# Designing a nanobody against a molybdopterin synthase sulfur carrier subunit

Our target is the sulfur carrier subunit of molybdopterin synthase from Hyphomicrobiales, or possibly one domain of it.

Target sequence: MKIIFFAKIREIIGKEEENIAFPENVRTVNDMLSFLKEYNKIYYNVFENYDFLIACDEELVDMDYNISKTKEIAIFPPVTGG

Starting nanobody: QVKLEESGGGSVQTGGSLRLTCAASGRTSSVRFYGWFRQAPGKEREFVSGISWSGRPIGYADSVKGRFTISRDNAKNTVDLQMNSLKPEDTAIYYCAALEFIEEGGRRGLKYYWGQGTQVTVSS

Co-folded model of the target and the binder:
């Protein structure tokens, strides 16, 4: 799974993208976020303290969206600056 | 370049309804998301609802679930927000937004477009 970070989230994480092989029990966006929070403290900080939106294959999705067929996930803020 | 123009704002009493329309023009073929946001006096701008370019509603803020409905008309290139059962807490300037993914110097980025906003006032 390729994860792409944008704007302020990219700045905090310090990279444009991450490639992660998720366990088979990671099925939804929510599962992925929980996994990433345990994977790295920087992700925990971002997902707990900043607003963000998720797009799967360039389509905006909610937290229950199933990612089993998703090729790339974008994580970005709902508003730039301000 | 994408241009967004909101309409449909106004004053209503508690329990009333309003329908906001966002008309998108310009180079809209690369837009992937449209959304409605709002900003009450003295508060930060907050997400209200979003819709994908394919017309799939994405979500609603908890405070508006069951009362607001987002929809898209591809032929008219508009995104509407139907607001029912309005409350004084819904009083805000409502903004239409569009997002596209771009590439600058080999790097992936975002471009945000905003309308000027339309005032919604709900009196008790």
């Amino acid at each position: 799974m390729k994860i792409i970070f944008f704007a302020k989230i990219r700045e905090i994480i310090g990279k444009e993208e991450e490639n992660i092989a998720f366990p088979e029990n990671v099925r939804t966006v929510n599962d992925m976020l929980s996994f990433l929070k345990e994977y790295n403290k920087i992700y925990y900080n971002v997902f707990e303290n900043y607003d963000f939106l998720i797009a799967c294959d360039e389509e905006l999705v909610d937290m229950d969206y199933n990612i089993s067929k998703t090729k790339e996930i974008a994580i970005f803020p709902p508003v730039t600056g301000g | 370049q994408v241009k967004l123009e909101e309409s449909g704002g106004g004053s209503v009493q508690t329990g009333g309804s309003l329908r906001l329309t966002c008309a998108a023009s310009g180079r809209t073929s690369s837009v992937r998301f449209y959304g409605w946001f709002r900003q009450a006096p003295g508060k930060e701008r907050e997400f209200v609802s979003g819709i994908s370019w394919s017309g799939r509603p994405i979500g609603y803020a908890d405070s508006v679930k069951g009362r607001f409905t987002i929809s898209r008309d591809n032929a008219k290139n508009t995104v509407d927000l139907q607001m029912n059962s309005l409350k004084p807490e819904d009083t805000a300037i409502y903004y239409c937004a569009a997002l596209e993914f771009i590439e600058e110097g080999g790097r992936r980025g975002l471009k945000y477009y905003w309308g000027q906003g339309t005032q919604v006032t709900v009196s008790s």

The starting design has no reliable modelled position on the target, so its contacts cannot be described. All structures and binding effects here come from computation, and none is measured.

Each step changes the incumbent, the best design so far, and is compared with it. Replacements are always in the binder, mainly its recognition loops, CDR1 to CDR3. Numbering is sequential along each chain and follows no antibody scheme.

## Step 1. Arg32 to Gly

A long, positive CDR1 side chain with no established partner is removed. This is predicted to be harmful. The binder remains unplaced, so contacts offer no explanation.

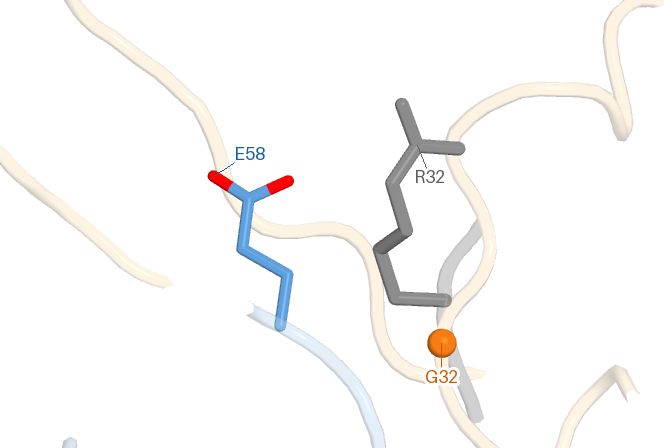
Arg32 to Gly with target Glu58, showing the old side chain in gray, the new in orange and target residues in blue. Only one of the repeated predictions is pictured each time, with dashes for its possible hydrogen bonds; only those that persist from model to model count as bonds in the text.

## Step 2. Ile58 to Thr, Arg107 to Glu

CDR2 gains a hydroxyl and a CDR3 charge is reversed, both at sites without known contacts. The pair is predicted to be harmful. No pose settles, and neither replacement can be singled out.

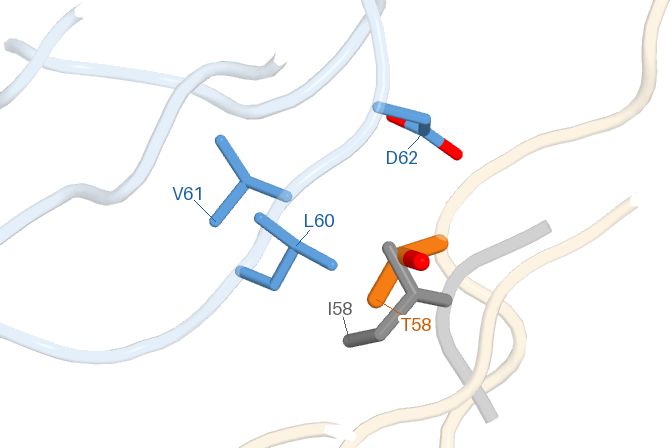
Ile58 to Thr with target Leu60, Val61 and Asp62.

## Step 3. Phe33 to Ile, Tyr112 to Phe

CDR1 trades a ring for a branched chain, while a CDR3 ring loses its hydroxyl. The prediction is neutral. Placement stays uncertain, and we keep the incumbent.

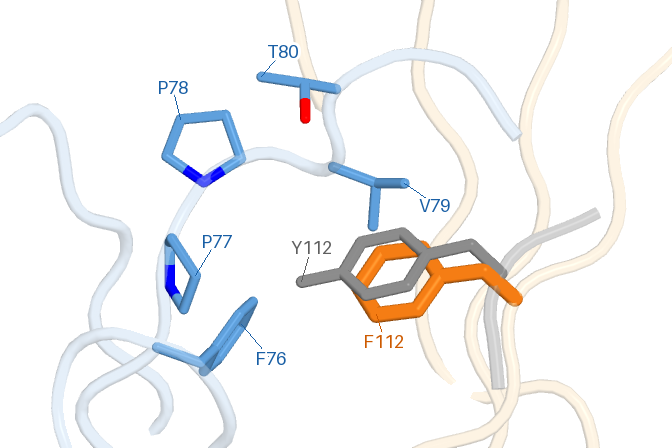
Tyr112 to Phe with target Phe76 through Thr80.

## Step 4. Ser52 to Gly

This CDR2 serine, which has no assigned partner, loses its side chain. The replacement is predicted to be harmless, but it brings no defined interface and is set aside.

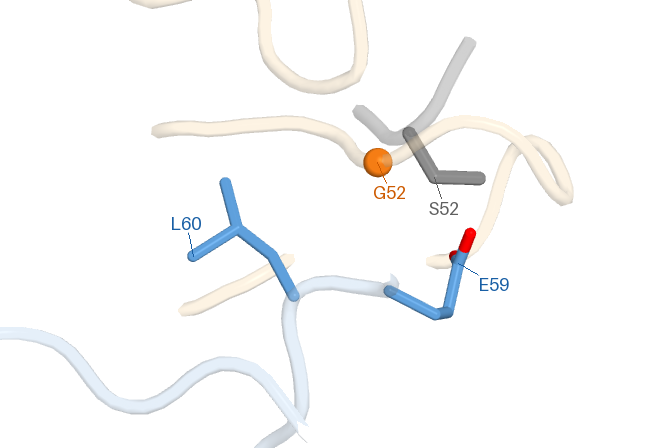
Ser52 to Gly with target Glu59 and Leu60.

## Step 5. Ser52 to Val, Arg56 to Asn, Arg107 to Tyr

Two positive charges go, in CDR2 and CDR3, and position 52 becomes hydrophobic. A harmful effect is predicted. With neither design reliably placed, the cause is unknown.

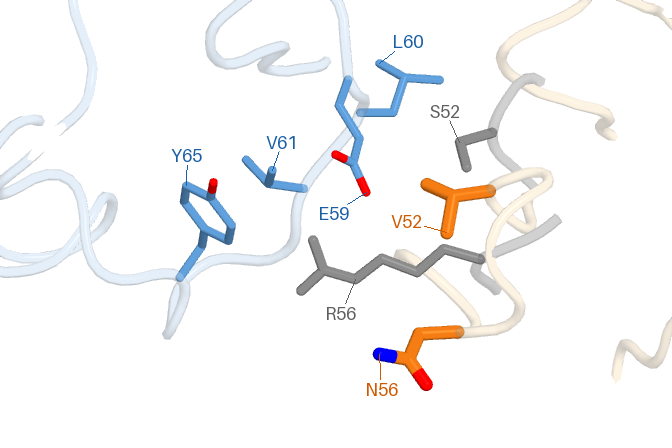
Ser52 to Val and Arg56 to Asn with target Glu59, Leu60, Val61 and Tyr65.

## Step 6. Arg108 to Gly

CDR3 exchanges an arginine of unknown role for flexible glycine. On its own, this is predicted to be harmful. The side chain may matter, though no dependable pose shows why.

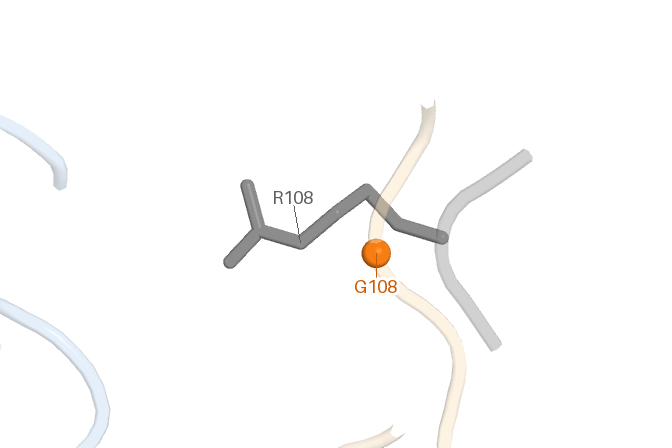
Arg108 to Gly, with the old binder laid onto the new pose and no target residue close enough to draw.

## Step 7. Arg32 to Met

Methionine keeps much of this CDR1 arginine's length without its charge. It is predicted to be harmful, again with no trustworthy contacts to interpret.

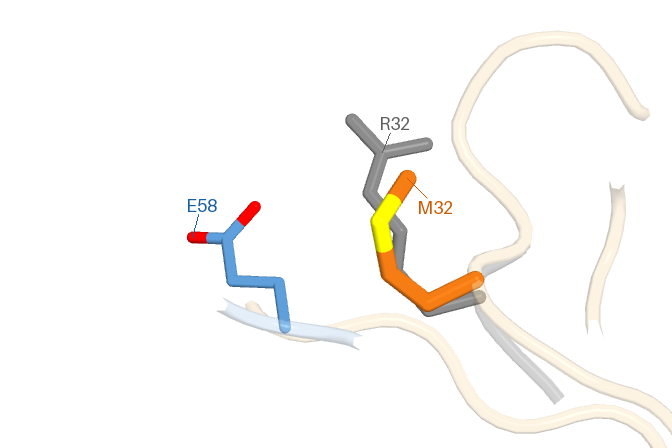
Arg32 to Met with target Glu58.

## Step 8. Phe33 to Leu, Arg107 to Lys, Tyr112 to Lys

CDR1 and CDR3 each lose a ring, and CDR3 takes two lysines. Together these are predicted to be harmful. The pose remains unresolved, and the starting design is still the incumbent.

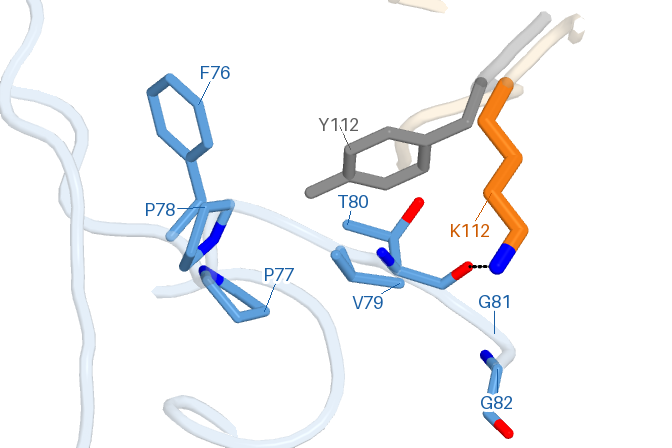
Tyr112 to Lys with target Phe76 through Gly82.

## Step 9. Arg32 to Ser, Trp53 to Thr

Two bulky residues without established contacts, in CDR1 and CDR2, become small and polar. The pair is predicted to be helpful and gives a new incumbent.

A defined pose now appears. Ser32 grazes target Glu58, while Thr53 has no consistent partner. Shedding bulk may let the loops approach the target, but we cannot divide the credit.

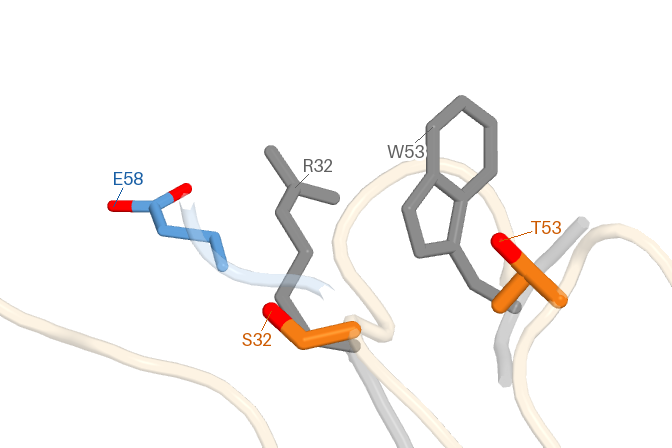
Arg32 to Ser and Trp53 to Thr with target Glu58.

## Step 10. Phe101 to Leu

In CDR3, Phe101 rests against target Phe6, Ala55, Glu58, Ala74 and Phe76. Leucine here is predicted to be very harmful, and the pose becomes uncertain. Although hydrophobic, leucine probably cannot cover this largely nonpolar patch as a broad, flat ring does.

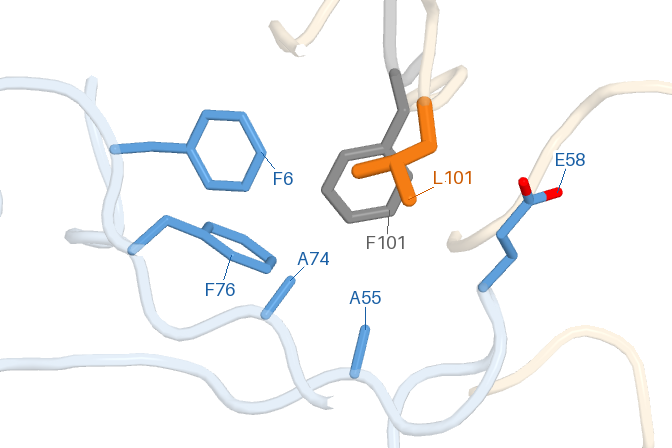
Phe101 to Leu with target Phe6, Ala55, Glu58, Ala74 and Phe76.

## Step 11. Phe33 to Val

The CDR1 ring lies against target Leu60 and Phe76. Valine is predicted to be harmful, leaving no reliable placement. It may give up the ring's packing while its branched side chain still constrains the loop.

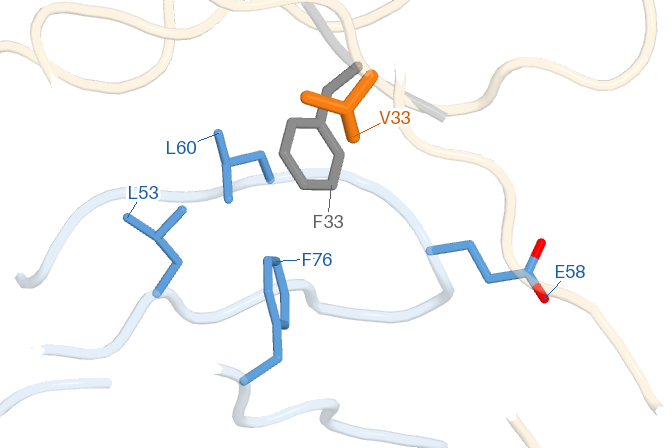
Phe33 to Val with target Leu53, Glu58, Leu60 and Phe76.

## Step 12. Ser32 to Arg, Ile58 to Val, Gly109 to Glu

Ser32 brushes target Glu58, and binder Ile58 lies against target Leu60 and Val61. Gly109, in CDR3, just reaches target Phe6. The set is predicted to be neutral and is not kept.

Valine retains both partners, while Arg32 forms a salt bridge with target Glu58 and Glu109 forms one with target Arg10. New charge pairs need not bring a net gain, perhaps because burying charges costs them water.

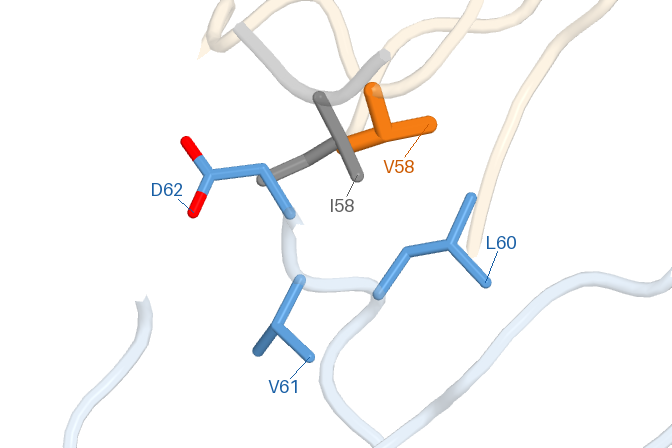
Ile58 to Val with target Leu60, Val61 and Asp62.

## Step 13. Phe33 to Gly

The side chain that meets target Leu60 and Phe76 is removed entirely. This is predicted to be very helpful, and the design becomes the incumbent.

Gly33 only skims target Leu60, but neighbouring Ser32 gains a backbone-to-backbone hydrogen bond with that residue. Binder Thr53 takes over from Ser54 in hydrogen bonding to target Glu59. Phe101 loses target Phe76, and Arg108 loses target Ile4. Glycine probably allows a close backbone approach that neither phenylalanine nor valine permits, outweighing the lost packing.

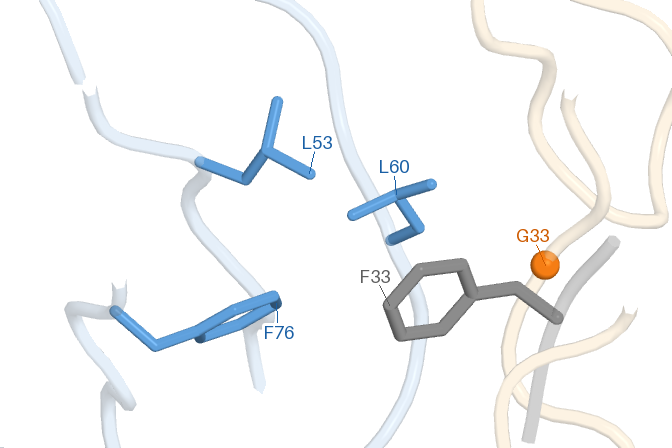
Phe33 to Gly with target Leu53, Leu60 and Phe76.

## Step 14. Gly109 to Asp

This CDR3 glycine makes only glancing contact with target Phe6. Aspartate is predicted to be harmless. The contact is unchanged and no salt bridge appears, so the incumbent stays.

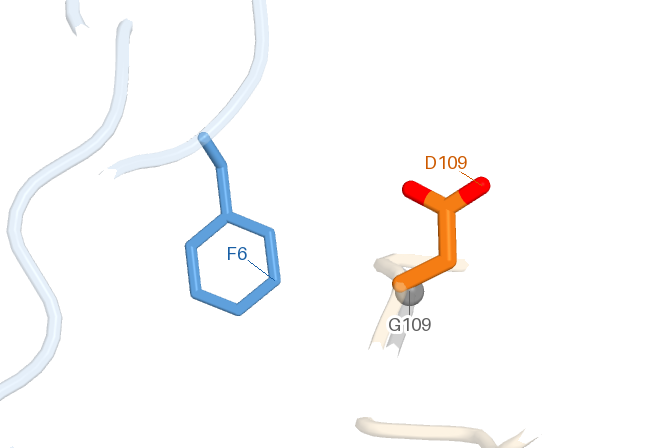
Gly109 to Asp with target Phe6.

## Step 15. Ile51 to Tyr, Arg56 to Lys, Arg108 to Leu

In CDR2, Ile51 grazes target Leu60, and Arg56 lies against target Asp62 in a salt bridge. Arg108 rests on target Phe6 and pairs with target Glu58 and Glu72. The prediction for this set is very harmful.

Tyr51 finds no stable partner, and Lys56 keeps its salt bridge. Leu108 contacts target Ile4, Phe6 and Glu58 but cannot pair charges. Elsewhere, Ser52 bonds to the target Leu60 backbone, Ser54 displaces Thr53 at target Glu59, and Phe101 regains target Phe76. Losing Arg108's salt bridges is a plausible cause, though not an isolated one.

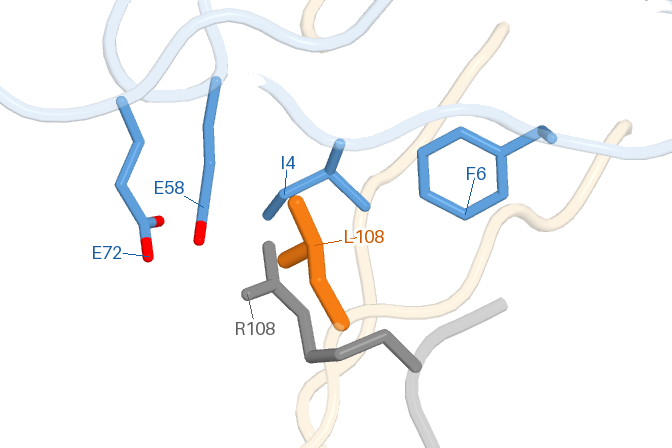
Arg108 to Leu with target Ile4, Phe6, Glu58 and Glu72.

## Step 16. Ser32 to Ala, Tyr34 to Ile

Ser32 hydrogen bonds to the backbones of target Glu58 and Leu60, while Tyr34, also in CDR1, lightly touches the latter. The pair is predicted to be harmful.

Ala32 keeps only the bond to target Leu60, and Ile34 still grazes that residue. Binder Leu99 and Phe101 gain packing on target Leu60 and Phe76, respectively. The missing serine hydroxyl may explain the decline, but the tyrosine could matter too.

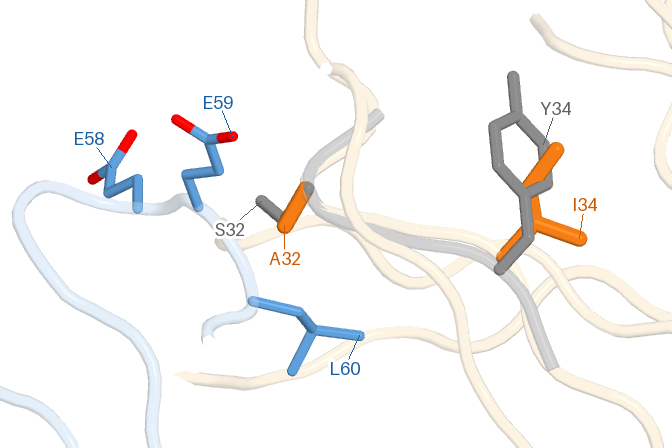
Ser32 to Ala and Tyr34 to Ile with target Glu58, Glu59 and Leu60.

## Step 17. Ser32 to Glu

The serine bonded to the target backbone at Glu58 and Leu60 becomes longer and negative. This is predicted to be very harmful, and no dependable pose remains. Repulsion from target Glu58 and Glu59 is a likely reason, since positive arginine found a partner here in step 12.

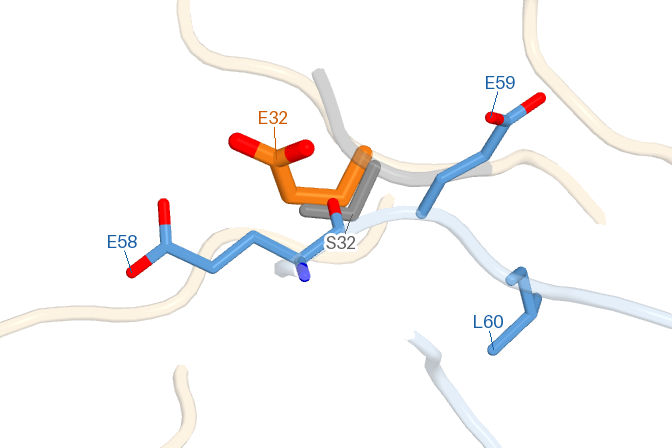
Ser32 to Glu with target Glu58, Glu59 and Leu60.

## Step 18. Gly33 to Leu, Leu99 to Tyr, Arg108 to Val

Gly33 skims target Leu60, and Leu99 in CDR3 rests on target Phe76. Arg108 contacts target Phe6, Glu58 and Glu72. A very harmful effect is predicted, with the binder no longer reliably placed. Crowding at positions 33 and 99 and the loss of salt bridges could each contribute.

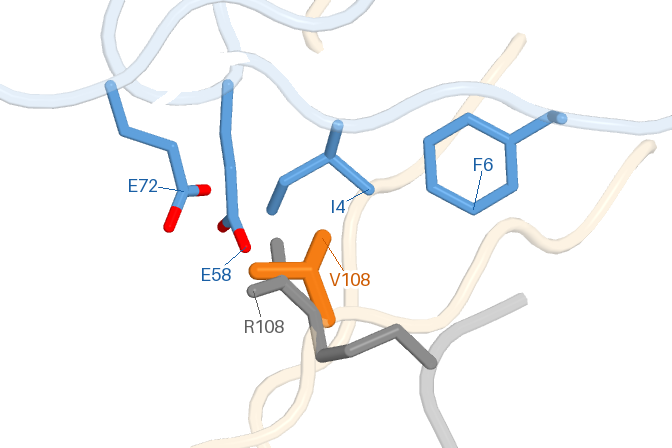
Arg108 to Val with target Ile4, Phe6, Glu58 and Glu72, the variant laid onto the earlier design's pose.

## Step 19. Gly109 to Asp, Lys111 to Ile, Tyr112 to Trp

Along CDR3, Gly109 brushes target Phe6, Lys111 has no regular partner, and Tyr112 lies against target Val79. The set is predicted to be helpful and is carried forward.

Asp109 keeps the light contact, and Ile111 remains without a partner. Trp112 packs against target Leu53 and hydrogen bonds to the target Pro78 backbone, as suits a large ring bearing an NH donor. Since Asp109 alone was neutral, tryptophan is a plausible source of the gain, but its effect is not separated from the others.

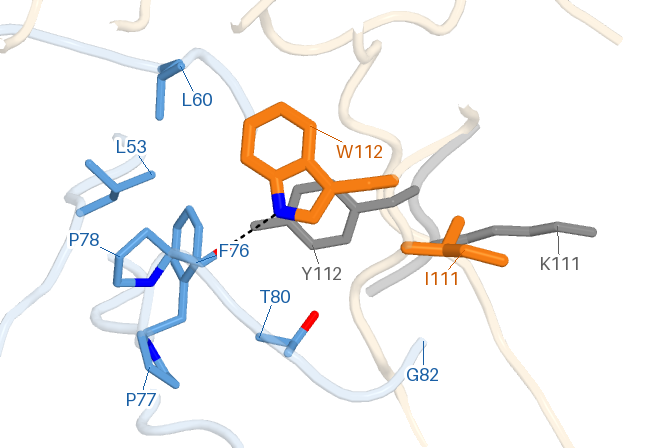
Tyr112 to Trp and Lys111 to Ile with target Leu53, Leu60, Phe76, Pro77, Pro78, Thr80 and Gly82.

## What this target wants from a binder

The best design carries Ser32, Gly33, Thr53, Asp109, Ile111 and Trp112. It is predicted to bind far better than the start, with a confidently modelled interface.

Final sequence: QVKLEESGGGSVQTGGSLRLTCAASGRTSSVSGYGWFRQAPGKEREFVSGISTSGRPIGYADSVKGRFTISRDNAKNTVDLQMNSLKPEDTAIYYCAALEFIEEGGRRDLIWYWGQGTQVTVSS

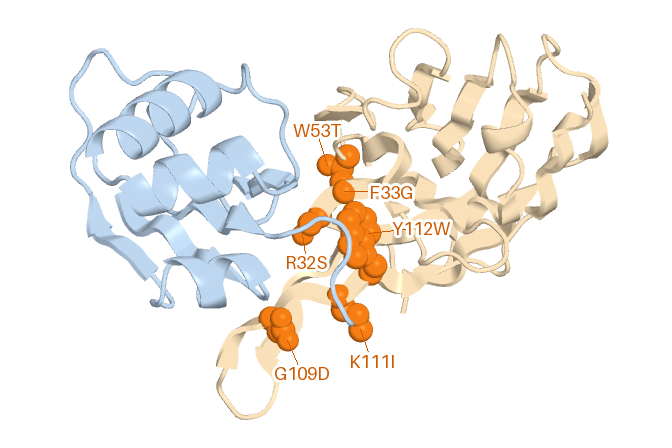
The whole final complex, with the target in pale blue, the binder in pale orange and side chains that differ from the start as orange spheres.

The predictions favor hydrophobic cover for the target's strands. Binder Phe101 sits over target Phe6, Ala55 and Ala74, while Leu99 and Leu110 meet target Phe76. Binder Trp112 and framework Phe47 engage target Leu53 and Pro78, and framework Phe37 meets target Pro78 and Val79.

Along the target loop from Glu58 to Asp62, they favor close approach and hydrogen bonding: serine at binder position 32, glycine at 33 and threonine at 53. Binder Ile58 adds nonpolar contact with target Leu60 and Val61.

Positive side chains suit the surrounding acids. Binder Arg108 pairs with target Glu58 and Glu72, Arg56 with target Asp62, and Arg107 with target Glu16, despite lying near the positive target Arg10.

The predictions argue against glutamate at binder position 32, bulk or branching at 33, swapping the ring at 101 for leucine, and giving up the arginine at 108.